Mutating a minibinder against the methylmalonyl-CoA mutase C-terminal domain

The binder covered a surface of loops and adjoining helices on the C-terminal domain/subunit of methylmalonyl-CoA mutase from Bacillota, where small and hydrophobic residues lay among charged ones.

Target sequence: MRKIRVLVAKVGCDIHERGALTMLTVFRDAGMETIYTGRFQTEEGVVNAAITENVDVVCVSDLTGSLVIICRKIVDGLKKQGSDDIYVVCGGIITDQDRIELKEMGVAGAFGTGYPPEETVGFIQELVKDRLK

Starting minibinder, 92 residues: QITQEDFFQLLKDIFEDDDLDSINMPFNLDGEEKSVTINFDDSNEEIKQKLKDFFPDHEEEFMFYNYFFQGLKYRKTKEQRLKLIDEVLKNL

Co-folded model of the target and the binder:
């Protein structure tokens, strides 16, 4: 079976890059191929990178409280490019209302602050398991 | 001088008492006291330009507040906005 390819993206400014770096380590230790876009990425930049790198999943991190807006732009951008088979998951500040809206737009998973990184591995593995054959 | 944490605490306290039409953001940047007013009926592009002008040499602060105000404006009730402010404050 081929490795899961995950793009980890921080959109906007988050001075606490450590969470994204922790996720990169956890994904890599689980046998995933990881691409990190760095800080200060735009939504368009994330979409372009996800397509160019042919990833299975985009993992978006945001602590500004704008995940709904950011994820809407990424989901719509992937669809516009004919790449809506790429899953979007997100993590950070997520209110109860945000969770409803994220699910409605097609975000496959939404993980609030403090969610165990190891459990996101299992979620992603289950999410893409049928593609790895 | 007002810190980012002090600003968010002030914002929380104001929103608990009243619904706002605008937010004044007073910061000390590189030894200069500055302020900018963000109106809730400003377009997202107007807000972006105001914040770009306010933070010309502070890219991290520009990006943070540009996204924060987009998220704040997206919410339609005082209660939703207070929830966001509280979550941001807890994660500073």
């Amino acid at each position: 079976m081929r490795k899961i390819r995950v793009l980890v993206a921080k959109v906007g400014c988050d001075i606490h890059e450590r969470g994204a770096l922790t996720m990169l380590t956890v994904f890599r230790d689980a046998g995933m191929e990881t691409i990190y876009t760095g800080r200060f990425q735009t939504e368009e930049g994330v979409v372009n990178a996800a397509i160019t790198e042919n990833v299975d999943v985009v993992c978006v991190s945001d602590l500004t409280g704008s995940l709904v807006i950011i994820c809407r732009k990424i989901v719509d951008g992937l669809k516009k490019q004919g790449s809506d088979d790429i899953y979007v998951v997100c993590g950070g500040i997520i209110t109860d209302q945000d969770r409803i809206e994220l699910k409605e737009m097609g975000v496959a998973g939404a993980f609030g602050t403090g969610y165990p990184p190891e459990e996101t591995v299992g979620f992603i593995q289950e999410l893409v398991k049928d593609r790895l054959k | 001088q007002i810190t980012q944490e002090d600003f968010f605490q002030l914002l929380k306290d104001i929103f608990e008492d009243d619904d706002l039409d605008s937010i004044n953001m007073p910061f000390n940047l590189d030894g200069e006291e500055k302020s900018v007013t963000i109106n809730f009926d400003d377009s997202n592009e107007e807000i972006k330009q105001k914040l770009k002008d306010f933070f010309p040499d502070h890219e991290e602060e520009f990006m943070f507040y540009n996204y924060f105000f987009q998220g704040l404006k997206y919410r339609k009730t005082k209660e939703q906005r207070l929830k966001l402010i509280d979550e941001v404050l807890k994660n500073l």

Binder helix 3 lay across the target loops bearing G12, F40 and T64 and reached target E43 and E101. The binder's next loop met target G65 and D98, and helix 4 covered target I93 and T95. Every structure and binding effect here was a model's prediction, plausible perhaps, but never measured. Each round mutated the working design, meaning the best one so far.

Round 1. F64Y+Y67R altered helix 3, where F64 had touched target T64. Y67 had rested against target V11, G12, T64, S66 and I70 and hydrogen-bonded to E43. Predicted binding was stronger, and both mutations entered the working design. Y64 added contact with target C13. R67 formed a salt bridge with target E43 and kept a backbone hydrogen bond to S66, although it packed less widely and sat near the target's positive K73. Binder K83 loosened from target T95. The new charge pair may have outweighed these costs, but neither mutation was tested alone.

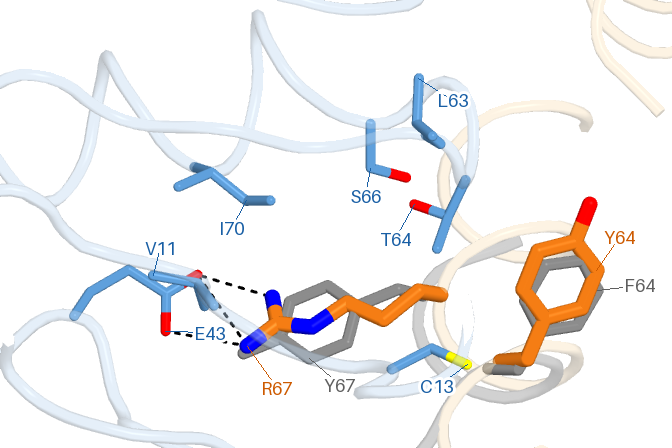
F64Y+Y67R near target C13, E43, T64 and S66, with old side chains gray, new ones orange and target residues blue. These views use one predicted model apiece and draw its polar contacts as dashes; some don't hold up in repeat predictions, and the text doesn't count them.

Round 2. E60T replaced a helix 3 glutamate that paired with target R39 but also lay near the negative D14. The prediction hardly moved, and E60 stayed. Threonine only grazed target C13, I15 and F40. Losing an attraction and a repulsion together may have left little net effect.

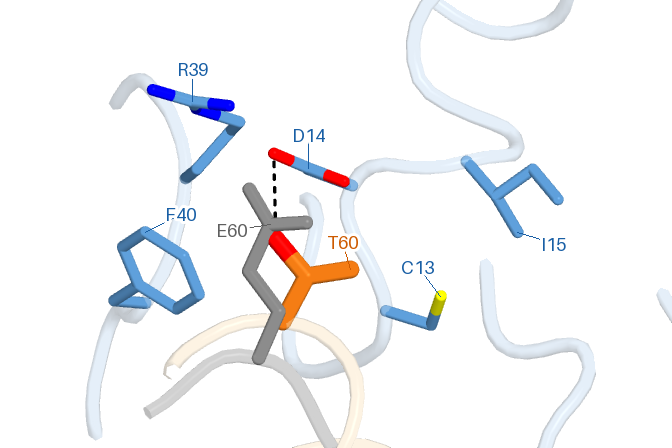
E60T beside target C13, D14, R39 and F40.

Round 3. L84I changed the branching of a helix 4 side chain that rested on target G65. Predicted binding was about the same, so leucine was retained. Isoleucine also covered G65, apparently serving equally well, while binder N91 traded its hydrogen bond to target T113 for a backbone one with H16.

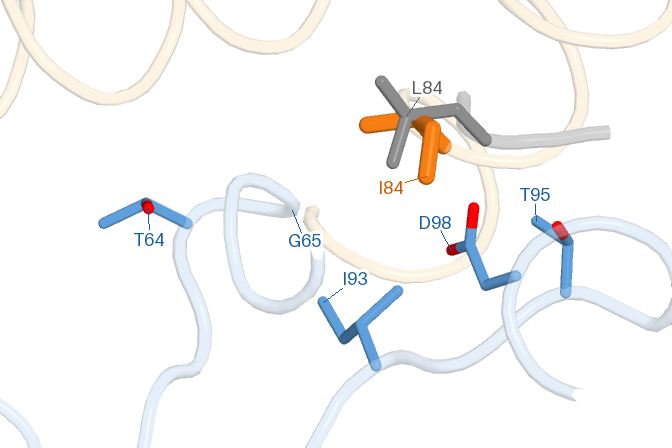
L84I with target T64, G65, I93 and T95.

Round 4. R75V+L84Y changed the same leucine along with the loop arginine, which hydrogen-bonded to the backbone of target G65 and formed a salt bridge with D98. The variant came out far behind in the prediction and was dropped. It could not be placed reliably on the target. Lost polar bonds, crowding by tyrosine or both could have been responsible.

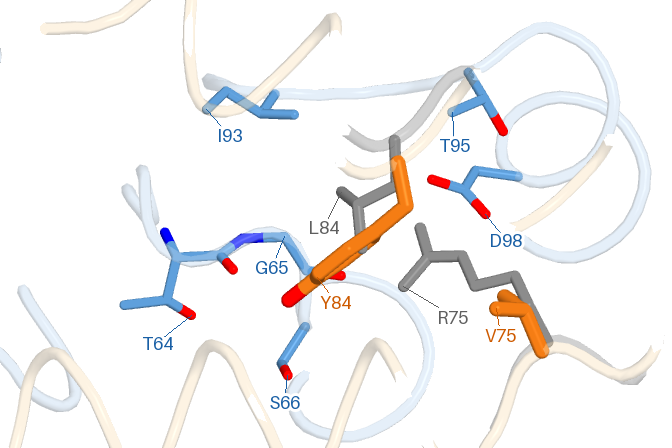
R75V+L84Y overlaid on the working design's pose, near target G65, I93 and D98.

Round 5. R75P put proline in place of the arginine linking target G65 and D98. Predicted binding was much weaker, and R75 stayed. No dependable bound arrangement emerged. Proline can neither donate hydrogen bonds nor pair with aspartate, and its ring may also have strained the loop.

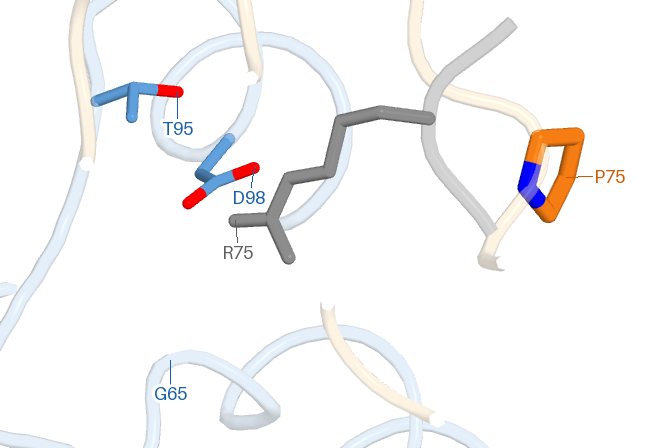
R75P overlaid on the working design's pose, near target G65, T95 and D98.

Round 6. M63R+K83G replaced a helix 3 methionine nestled against target G12 and F40 and a helix 4 lysine that just brushed T95. The pair fell far behind in the prediction and was discarded. Its position on the target was uncertain. A charge in a nonpolar contact was a plausible cause, though glycine could also have destabilized helix 4.

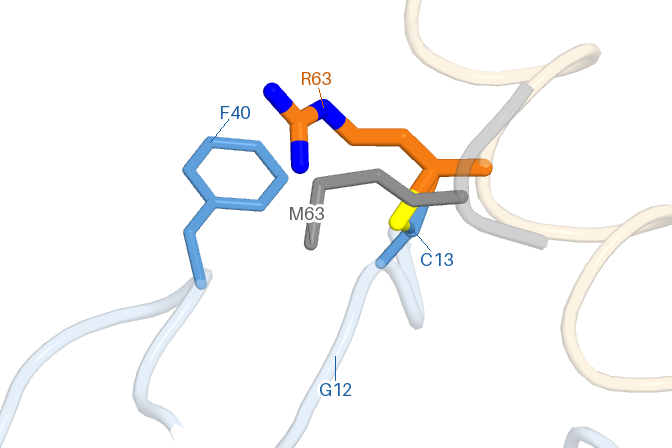
M63R against target G12, C13 and F40.

Round 7. M63Q+R67I exchanged the methionine on target G12 and F40, plus the arginine paired with target E43. Predicted binding was weaker, so neither mutation was kept. Q63 held F40 but lost G12. I67 touched target V11, G12 and T64 and preserved the backbone bond to S66, without the salt bridge. The added nonpolar contact apparently did not repay the losses, whose separate costs remained unknown.

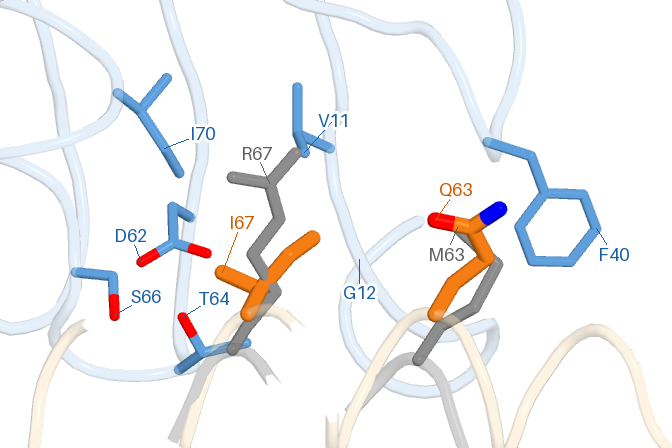
M63Q+R67I among target V11, G12, F40, T64 and S66.

Round 8. Y64N shortened the helix 3 residue lying against target C13 and T64. This left the variant far behind in the prediction, and tyrosine remained. The model found no convincing complex. Since both phenylalanine and tyrosine had supported an interface, the broad aromatic ring probably supplied packing that a small amide could not.

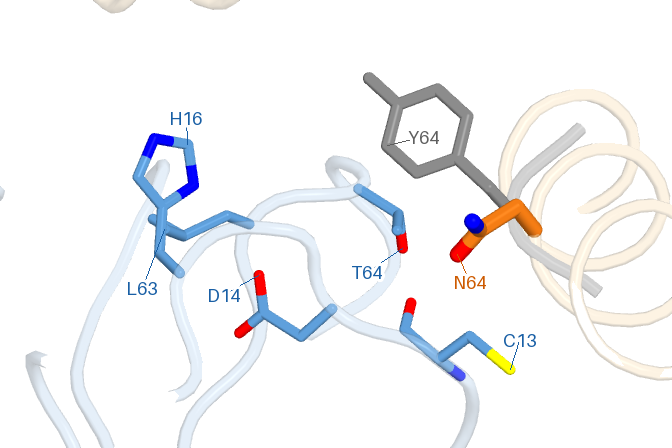
Y64N near target C13, H16, L63 and T64.

Round 9. V88I added a carbon to the helix 4 valine touching target I93. The variant came out ahead in the prediction and became the working design. I88 still met I93, while binder E87 lost contact with that residue and N91 lost its hydrogen bond to target T113. A snugger hydrophobic fit was a reasonable inference, though I88 gained no new partner.

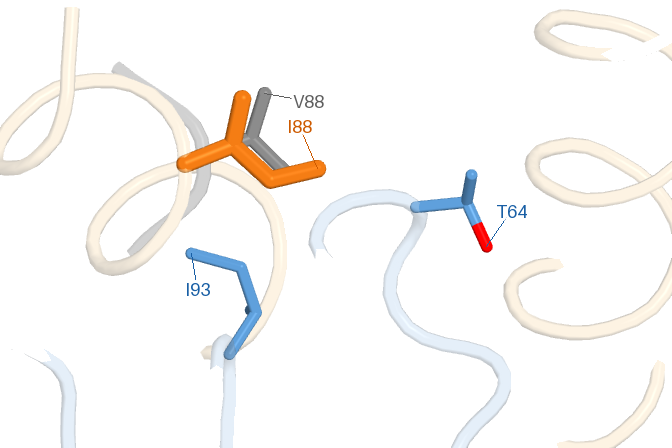
V88I beside target T64 and I93.

Round 10. R75Y placed an aromatic ring at the loop position bonded to target G65 and D98. Predicted binding was far weaker, and the mutation was set aside. The binder had no trustworthy placement. Tyrosine can donate a hydrogen bond, but its rigid, neutral side chain presumably could not reproduce arginine's geometry and charge.

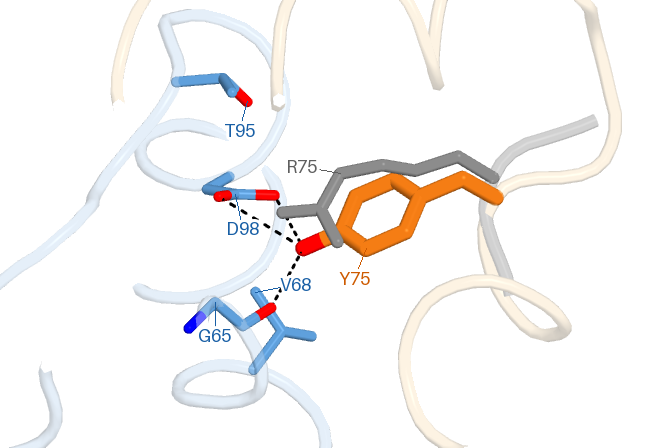
R75Y with target G65, V68, T95 and D98.

Round 11. E87V removed the charge from a helix 4 residue leaning on target T95. The two designs came out level in the prediction, so E87 was kept. Valine touched target I93 as well as T95, suggesting that extra nonpolar contact here counted for little.

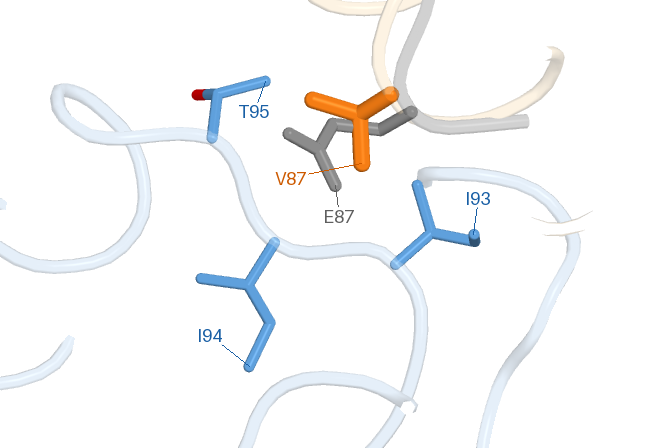
E87V alongside target I93, I94 and T95.

Round 12. R75A cut the side chain that reached target G65 and D98 down to a methyl group. The prediction put it far behind, and the working design stood. Its contacts could not be assigned with confidence. Because alanine was unlikely to crowd anything, the result pointed to the loss of arginine's own interactions.

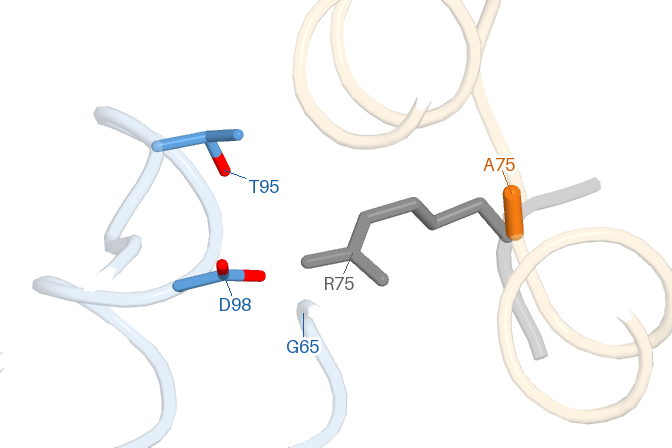
R75A overlaid on the working design's pose, near target G65, T95 and D98.

Round 13. R75N+K83N substituted asparagines for the arginine bonded to target G65 and D98 and the lysine skimming T95. Much weaker predicted binding ruled the pair out. The model settled on no reliable pose. A short, neutral residue at 75 could have explained this, although a contribution from K83N was not excluded.

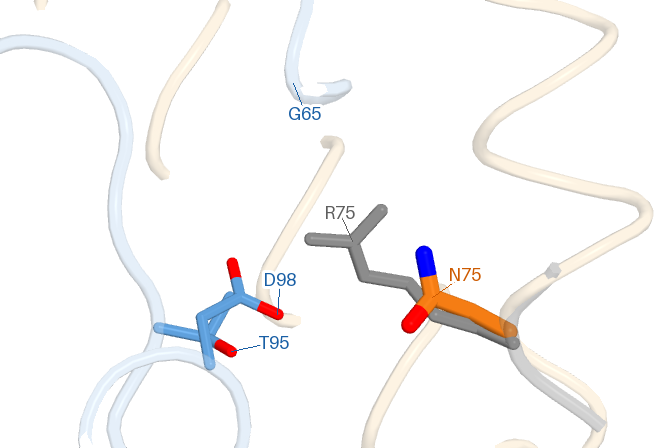
R75N overlaid on the working design's pose, near target G65, T95 and D98.

Round 14. R75H introduced an imidazole ring where arginine joined target G65 and D98. It came out behind in the prediction, though less severely than the earlier replacements there, and was not adopted. Histidine hydrogen-bonded to D98 but lost the bond to G65 and the salt bridge. Elsewhere, binder E60 gained contact with target F40, and binder L84 with target T95. Keeping a link to D98 may have softened the loss.

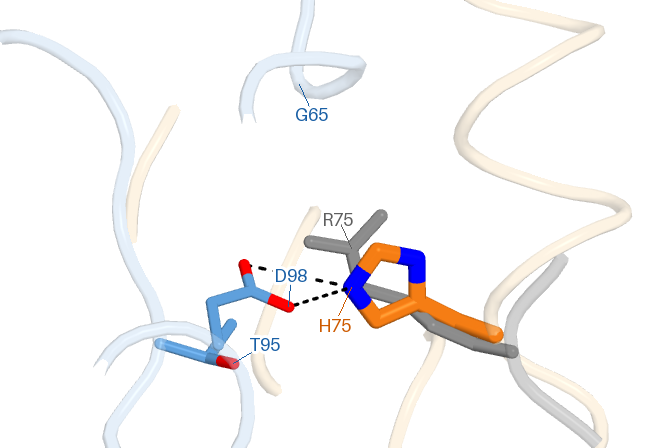
R75H facing target G65, T95 and D98.

Round 15. N91I placed a hydrophobic side chain near the end of helix 4, where asparagine touched target I93 and T113. Predicted binding was essentially unchanged, and N91 stayed. Isoleucine kept those partners and added target L63, while binder E60 and E87 picked up target F40 and I93, respectively. The broader contact left the lack of gain unexplained.

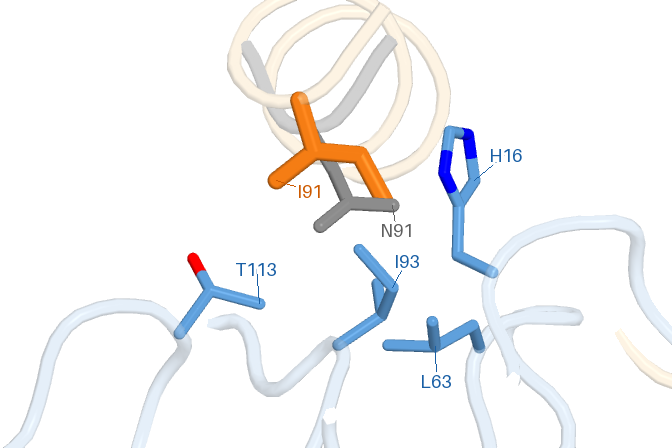
N91I among target H16, L63, I93 and T113.

Round 16. I14E put a negative charge in binder helix 1, at a position with no persistent target contact. Predicted binding was stronger, and the mutation was carried forward. E14 made no lasting contact either, so the interface offered no explanation. An indirect effect on the binder's fold or charge was possible.

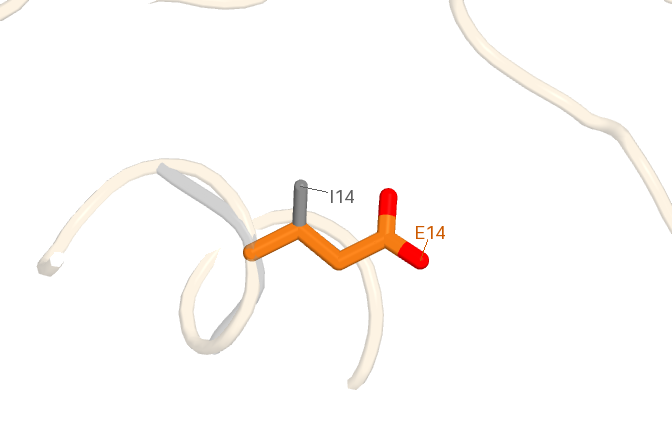
I14E, with no target residue near enough to be drawn.

The best design overall carried I14E+F64Y+Y67R+V88I. It came out far ahead of the starting design in the prediction, with a confidently modelled interface.

Final sequence: QITQEDFFQLLKDEFEDDDLDSINMPFNLDGEEKSVTINFDDSNEEIKQKLKDFFPDHEEEFMYYNRFFQGLKYRKTKEQRLKLIDEILKNL

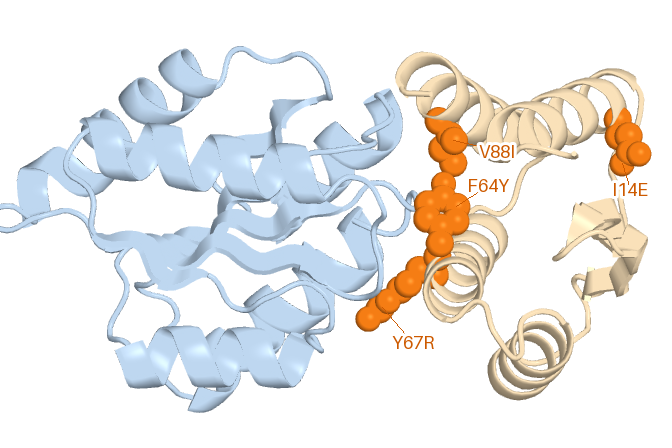
The whole final complex, with the target pale blue, the binder pale orange and side chains changed from the start as orange spheres.

The predictions favored a binder anchored by helix 3 and the following loop. The clearest preference was for arginine at binder position 75, long enough to bond to the target's G65 backbone while pairing with D98. On helix 3 they favored an aromatic ring at 64 against target T64. Methionine at 63 on target G12, C13 and F40 and arginine at 67 opposite target E43 also appeared preferable, though that evidence came from paired mutations. Binder G71 and Y74 bonded to target S66 and E101, respectively, but were never varied.

On helix 4, the predictions preferred isoleucine to valine at 88 against target I93 and accepted leucine or isoleucine at 84 over target G65. Extra hydrophobic contact at 87 or 91 brought no clear gain, while glutamate at 14 was favored for reasons that remained unclear. The modelled results argued against replacing R75, against shrinking residue 64 to a small polar side chain and, more tentatively, against making 63 polar or charged or giving up the salt bridge at 67.